Interviewer: An arginine on one of the target's strands hydrogen-bonds to the backbone of an antibody loop. It belongs to an ArsR family transcriptional regulator from Pseudomonadota, possibly just one domain of it.

The target sequence is: MDGVLQYLRSHGQGFDTEIAAAIGMPIEKVRRQLADLSADGDVLVCRSIQFKEGQPVEAMLCRVSGYIPPASPGRKPKR

The starting antibody Fv is: VH: QVQLKESGPGILQPSQTLSLTCSFSGFSLSTSRKMLSWIRQPSGKGLEWLAHIISNNESAYNPSLKSRLKISKDTSNNQVFLKITSVDTADTATYYCVQLSRGYWGQGTSVTVSS VL: DIVLTQSPGSLAVSLGQRATISCRASESLEKLGFDFLHWYQQKPGQPPKLLIYRASNRASGIPDRFSGSGSRTDFTLTINPVEADDVATYYCQQSVNLLPTFGAGTKLEIK

The predicted pose of the binder on its target:
């Protein structure tokens, strides 16, 4: 259960297929957990196009809700 | 078991602010990642979603009403609040507090905006 | 917004017969291999009651004479056999995103 959410918290986002590969979980189980997390508002899921062997395939890009990027173009790092 | 109970003013005048409270039990918004929603229904008519609040303080609003809506929570007292500013007669409805992911609905609170 | 169009708006069915209610979505409700279309029953003076979630799964305590089918944009609620207790309004609802929408409802009556 926490493996999918932990992955997304660590990476910010990821495709459902990438999550499955990374945590060693069957894709159907990953998708069920993502569906539950999405229904509770913990994860946002978007359709995306990936290319597999030159062919476009639909993929689900998943992101932890409330994910905030670490930097923006208007901010200057201090050295 | 999950329990949801709405409370509100019953009757108010046009231009006032409608304040609604959902008191809940059987789960915690601070320790579980549950979403609560407000949905309303005018008498004899369909259902209209208003807003969500999530345990991490994120919220979402119906775009057609967004400028008039504010959802908030008090996790220590297990309450969620909805405010609707500048009400008119079109806001007359039964208002429900809902845990949509589980299909749990409160009994609703009736609100009439008198002309 | 995703528009859900229910048909018919009302129907009258004899006791013991089959009732069929349709819900059509303006775009696919499929996400992650699931269809995020749900069915509710509402009786006067009561909140809606969940019957079917994710197109075809009966909610707890719902008798098997209620069934759901369909995918992507076209969905059906079937009540077979219809009983007197089924007099109600039925709504479809989608949750494919964080902006849930509802059908306009179908009123079921006994003739």
């Amino acid at each position: 259960m926490d493996g999918v959410l932990q992955y997304l918290r660590s990476h910010g986002q990821g495709f459902d297929t990438e999550i499955a590969a990374a945590i060693g979980m069957p894709i159907e189980k990953v998708r069920r957990q993502l569906a539950d997390l999405s229904a509770d508002g913990d994860v946002l899921v978007c359709r995306s196009i990936q290319f597999k062997e030159g062919q476009p395939v639909e993929a689900m890009l998943c992101r932890v809700s409330g994910y905030i990027p670490p930097a923006s173009p208007g901010r200057k790092p201090k050295r | 078991q999950v329990q949801l109970k709405e409370s509100g003013p019953g009757i108010l005048q046009p231009s006032q602010t409608l304040s609604l409270t959902c008191s809940f039990s059987g789960f915690s918004l601070s320790t579980s990642r549950k979403m609560l929603s407000w949905i309303r229904q005018p008498s004899g008519k369909g259902l209209e979603w208003l807003a969500h609040i999530i345990s991490n303080n994120e919220s979402a609003y119906n775009p057609s009403l967004k400028s008039r809506l504010k959802i908030s929570k008090d996790t220590s007292n297990n309450q969620v609040f909805l405010k609707i500013t500048s009400v008119d007669t079109a806001d007359t409805a039964t208002y429900y507090c809902v845990q949509l992911s589980r299909g749990y609905w409160g009994q609703g609170t009736s609100v009439t905006v008198s002309s | 917004d995703i528009v859900l169009t229910q048909s018919p708006g009302s129907l009258a069915v004899s006791l013991g017969q089959r009732a069929t209610i349709s819900c059509r979505a303006s775009e696919s409700l499929e996400k992650l291999g699931f269809d995020f279309l749900h069915w509710y029953q509402q009786k006067p003076g009561q909140p809606p009651k969940l019957l079917i979630y994710r197109a075809s799964n009966r909610a707890s305590g719902i008798p098997d004479r209620f069934s759901g089918s369909g995918s992507r944009t076209d969905f059906t609620l079937t009540i077979n056999p219809v009983e007197a207790d089924d007099v109600a309004t039925y709504y479809c609802q989608q949750s494919v995103n964080l902006l849930p929408t509802f059908g306009a409802g179908t009123k079921l009556e006994i003739k």

What surrounds that arginine?

Designer: It is R47, next to the nonpolar stretch L44, V45 and C46 and near a helix bearing R31, A35 and D40. Numbering is sequential along each chain; binder residues are marked VH or VL, and the rest are the target's. Every structure and outcome here comes from computation, with no affinity measured.

Interviewer: The first round makes VH I54L, VH N56S and VL K31M. Should I prioritize this variant?

Designer: Yes, predicted binding rises. VL M31 gives up lysine's hydrogen bond to S38 but still rests on V45. VH S56 gains contact with S65, and VH L54 stays against G41. Removing a positive charge near R47 may help, though the changes share the credit. All carry forward into the incumbent, our best design so far.

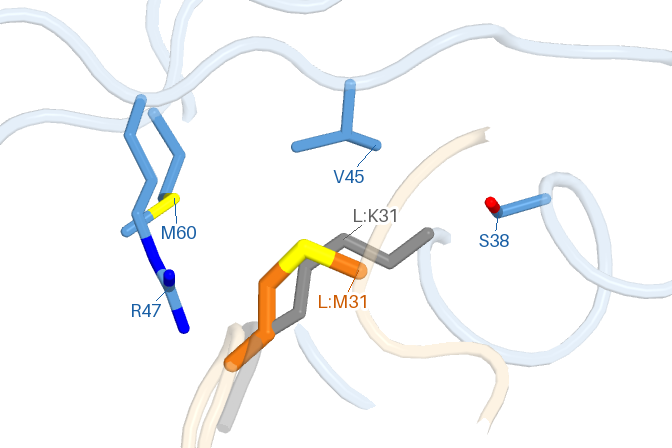
VL K31M near S38, V45, R47 and M60, with the old side chain gray, the new one orange and target residues blue. These views use one predicted model apiece and draw its polar contacts as dashes; the text goes by what most predictions agree on, which may be fewer bonds.

Interviewer: Do VL G33D and VL N97M reduce predicted affinity?

Designer: No, they raise it, and both are kept. Neither position had a steady contact before. Now VL D33 forms a salt bridge with R31, while VL M97 lies against C46, a suitably nonpolar partner. Elsewhere, hydrogen bonds appear to R9, D42 and R47. Either change could be responsible.

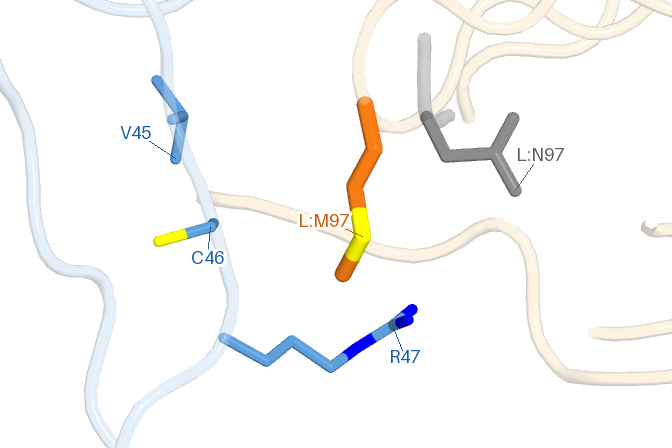
VL N97M beside V45, C46 and R47.

Interviewer: Is VL L29W expected to outperform the incumbent?

Designer: No, it is predicted to underperform badly. The leucine only grazes R47, and with tryptophan the complex cannot be modelled reliably. The large ring might disturb CDR-L1, which supplies much of the interface, but there are no dependable contacts to show it.

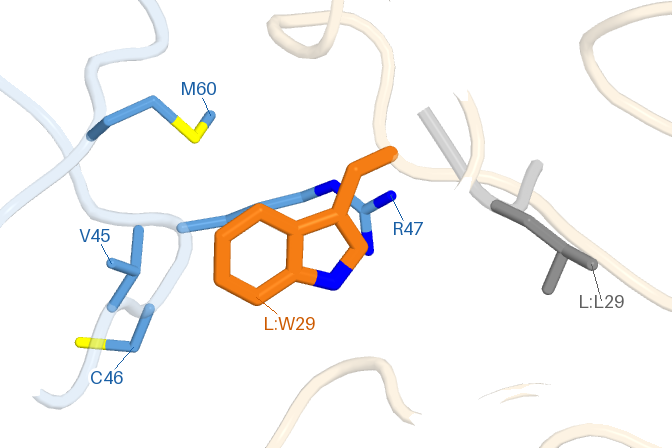
VL L29W near V45, C46, R47 and M60, with the variant laid onto the earlier design's pose.

Interviewer: Is binding preserved, improved or reduced after VH S101L, VL L32F and VL L98M?

Designer: Greatly reduced, in the prediction. VL L32 nestles among R31, L34, A35, V45 and M60; phenylalanine loses A35 and M60 and reaches C62 instead. VH L101 cannot make serine's hydrogen bond to the A39 backbone, while VL M98 stays on L44. The bonds to R9, D42 and R47 gained earlier also go. A poorly fitting ring is plausible, but untested alone.

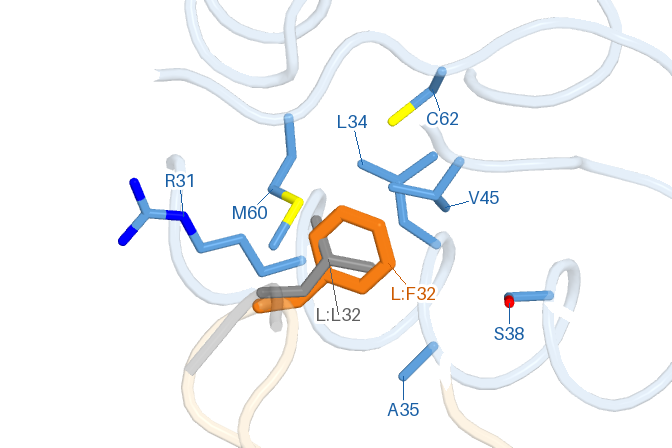
VL L32F among R31, L34, A35, S38, V45, M60 and C62.

Interviewer: Is the VL F34W variant a stronger binder?

Designer: No, it is predicted to be much weaker. Tryptophan touches R32 and A35 just as phenylalanine does, so local contacts don't explain it. VH loses hydrogen bonds to R9 and D42 and its salt bridge with R63, suggesting that the bigger ring shifts the whole antibody.

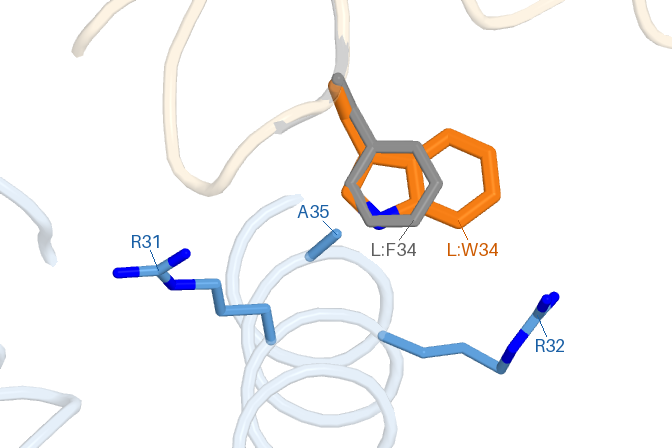
VL F34W beside R31, R32 and A35.

Interviewer: Are VH S56G and VL D33G predicted to strengthen or weaken binding?

Designer: To weaken it. VH G56 only brushes S65 and G66, and VL G33 has no side chain to pair with R31. Fresh contacts with D40 apparently don't compensate. Glycine may also loosen either loop.

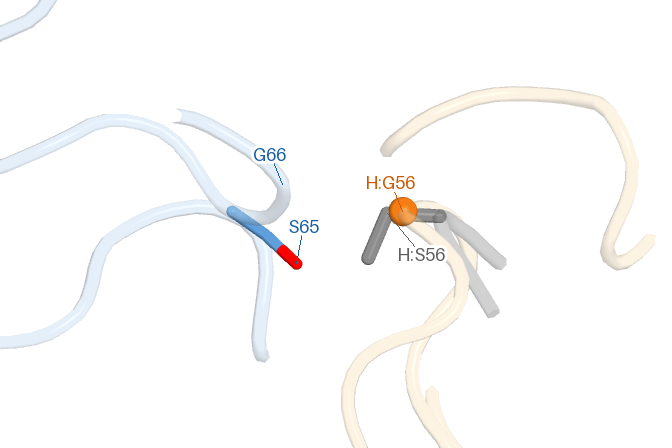
VH S56G beside S65 and G66.

Interviewer: Should I prioritize VH S32M with VL D33G and VL M97N?

Designer: No, predicted binding falls. VH S32's hydrogen bond to R9 goes, as do the R31 salt bridge and VL M97's contact with C46. None of the replacements finds a steady partner. This undoes the second round and adds another change, so the blame can't be divided.

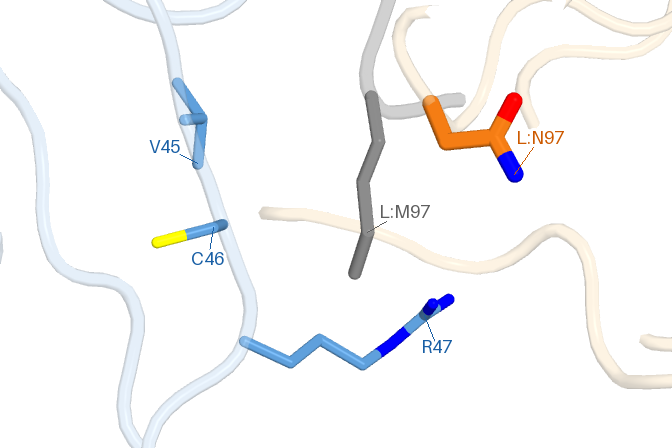
VL M97N beside V45, C46 and R47.

Interviewer: Does VH K34I reduce predicted affinity?

Designer: No, it leaves it about as is, and the incumbent stays. Lysine and isoleucine both make only glancing contact with D40 here. The hydrogen bonds to R9 and D42 disappear without an evident cost, so they seem dispensable.

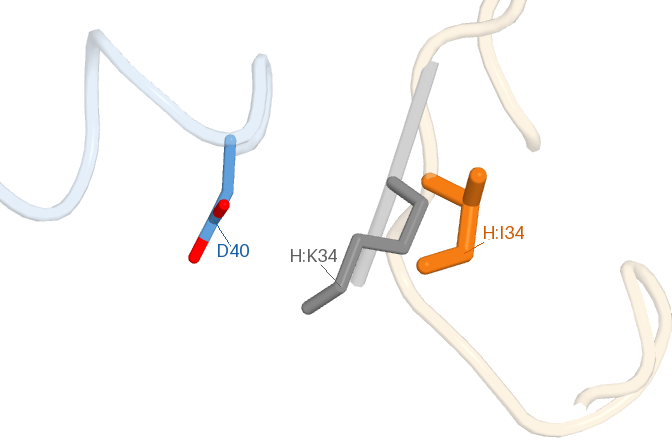
VH K34I near D40.

Interviewer: Does VH A60L outperform the incumbent?

Designer: Yes, by prediction, and it becomes the new incumbent. Alanine has no steady contact, whereas leucine reaches L44, probably burying more nonpolar surface. VL M31 also gains contact with R47. This lone change comes out ahead despite losing hydrogen bonds to R9 and the A39 backbone.

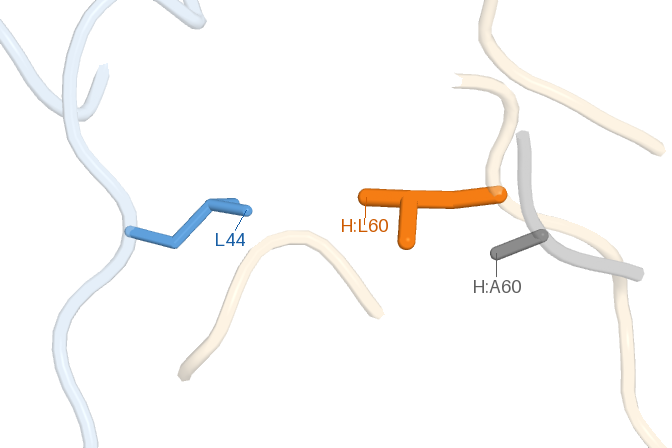
VH A60L beside L44.

Interviewer: With VH S59T, VL D33G and VL F36S, is binding preserved, improved or reduced?

Designer: Predicted binding is reduced. VH position 59 has no steady contact either way. The R31 salt bridge is lost, and VL S36 leaves A35, which phenylalanine covered, although VL R54 moves in there. Every variant with VL D33G has fallen behind, but always with other changes alongside.

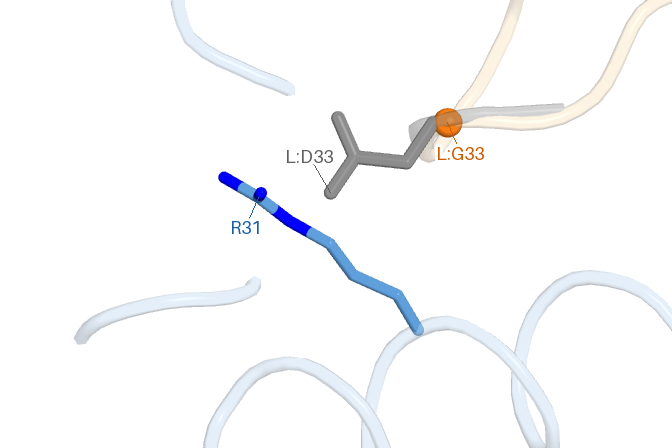
VL D33G near R31.

Interviewer: Do VL M31R and VL M97S make a stronger binder?

Designer: No, a weaker one is predicted. VL M31 spans V45, C46, R47 and M60. Arginine loses V45 and C46 and puts a positive charge beside R47, while VL S97 gives up C46. The backbone hydrogen bonds from VL S28 and VL E30 to R47 vanish too. Repulsion and lost packing could both contribute.

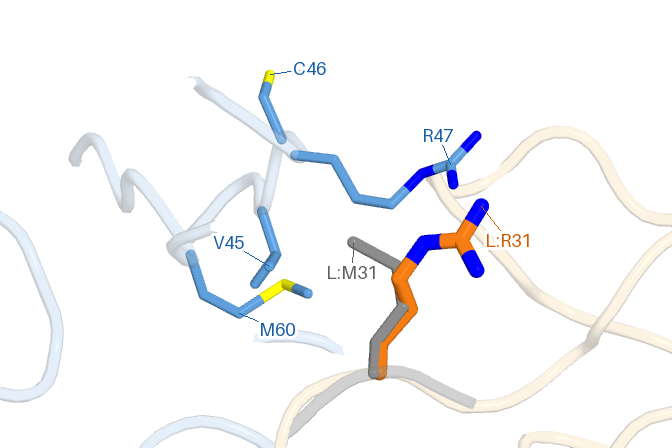
VL M31R among V45, C46, R47 and M60.

Interviewer: Are VH L54I, VH S56N and VL M97S predicted to strengthen or weaken binding?

Designer: To weaken it sharply. In the incumbent, VH L54 skims G41 and S65, VH S56 hydrogen-bonds to S65, and VL M97 covers C46. The variant has no trustworthy bound arrangement, so its contacts can't explain the drop. Both VH residues were in the starting design, which suggests context matters.

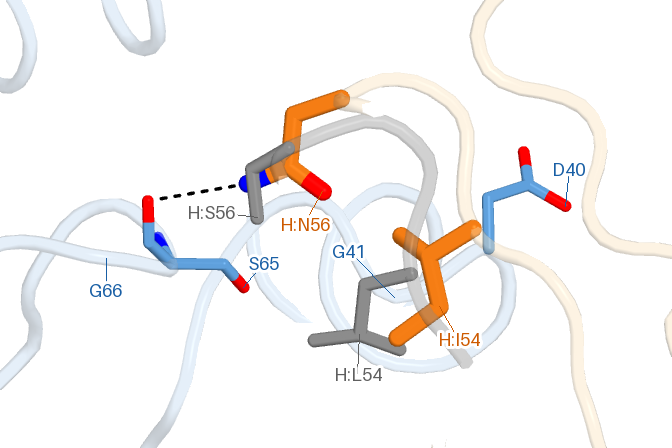
VH L54I and VH S56N near D40, G41, S65 and G66.

Interviewer: Should I prioritize VH L54Y with VL D33Y?

Designer: No, predicted binding falls steeply. VH Y54 actually touches more, lying against G41, L44 and S65. VL Y33 hydrogen-bonds to R31 but cannot supply a salt bridge. Meanwhile VH S101 trades its bond to D40 for one to the A39 backbone, and VL M31 slips off C46 and R47. The rings may gain local contact at the expense of overall fit.

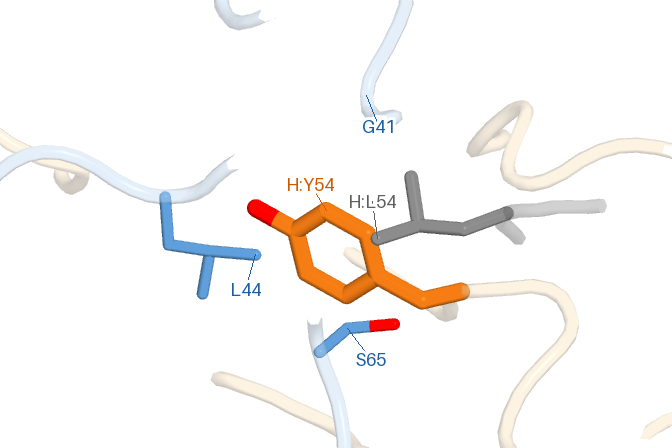
VH L54Y beside G41, L44 and S65.

Interviewer: Do VH L54I, VH S56K and VL V96Y reduce predicted affinity?

Designer: Yes, they reduce it. VH I54 sits on G41, but VH K56 loses serine's hydrogen bond to S65. VL Y96 hydrogen-bonds to R47, which valine scarcely reached, while VL S28 and VL E30 lose their backbone bonds to it. That may be a poor exchange.

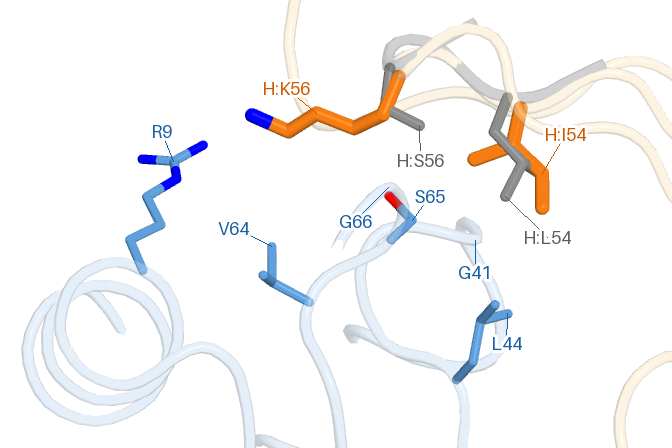
VH L54I and VH S56K with R9, G41, L44, V64, S65 and G66.

Interviewer: Does the variant with VH L54V and VH S56V outperform the incumbent?

Designer: No, it is predicted to underperform. VH V54 settles against G41, but VH V56 has no hydroxyl and no steady contact with S65. Losing that polar pairing is a plausible cause, though the changes come together.

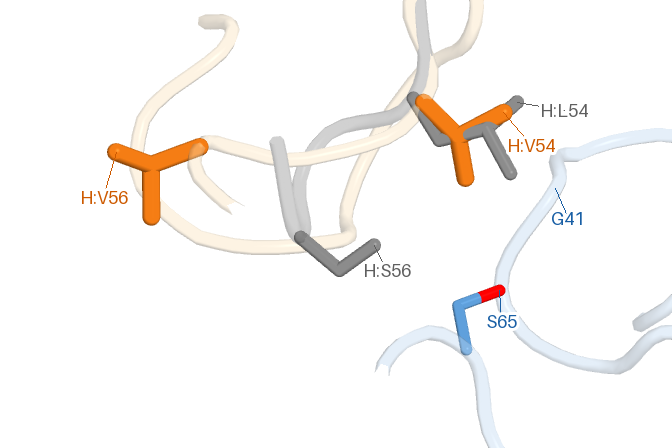
VH S56V and VH L54V near G41 and S65, with the old binder laid onto the new pose.

Interviewer: Which design is best overall?

Designer: The one from the ninth round, carrying VH I54L, N56S and A60L with VL K31M, G33D and N97M. It is predicted to bind far better than the start, and its interface is modelled with confidence.

Its sequence is: VH: QVQLKESGPGILQPSQTLSLTCSFSGFSLSTSRKMLSWIRQPSGKGLEWLAHILSSNESLYNPSLKSRLKISKDTSNNQVFLKITSVDTADTATYYCVQLSRGYWGQGTSVTVSS VL: DIVLTQSPGSLAVSLGQRATISCRASESLEMLDFDFLHWYQQKPGQPPKLLIYRASNRASGIPDRFSGSGSRTDFTLTINPVEADDVATYYCQQSVMLLPTFGAGTKLEIK

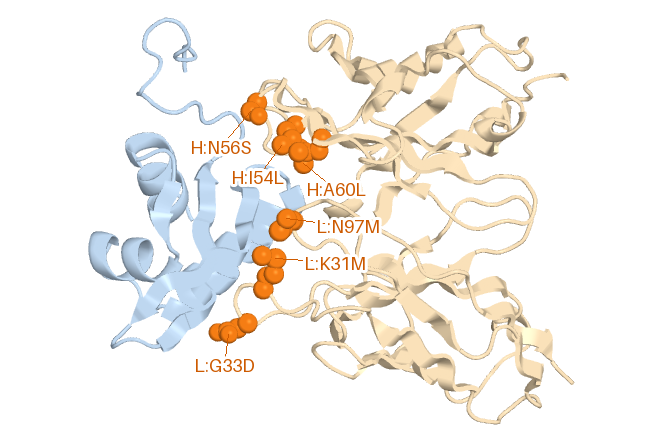
The whole final complex, with the target pale blue, the binder pale orange and side chains that differ from the start as orange spheres.

Interviewer: What does this target want from a binder?

Designer: The predictions favor flexible nonpolar side chains over its strands: methionines at VL 31 and 97 around V45 and C46, and leucines at VH 60 and VL 98 on L44. Only the VH 60 gain is shown in isolation. VL L32 fits between helix and strands, while VL F34 and VL F36 cover A35.

Around that core, they favor complementary charges: VL D33 for R31, VL E27 for R47 and VH E58 for R63, with VL R54 opposite D36. Serines at VH 56 and 101 hydrogen-bond to S65 and D40, and the CDR-L1 backbone holds R47.

They disfavor tryptophan at VL 29 or 34. Less certainly, since these come from combined changes, they disfavor rings at VL 32, VL 33 or VH 54, positive charge at VL 31, and giving up VL D33, VL M97 or VH S56.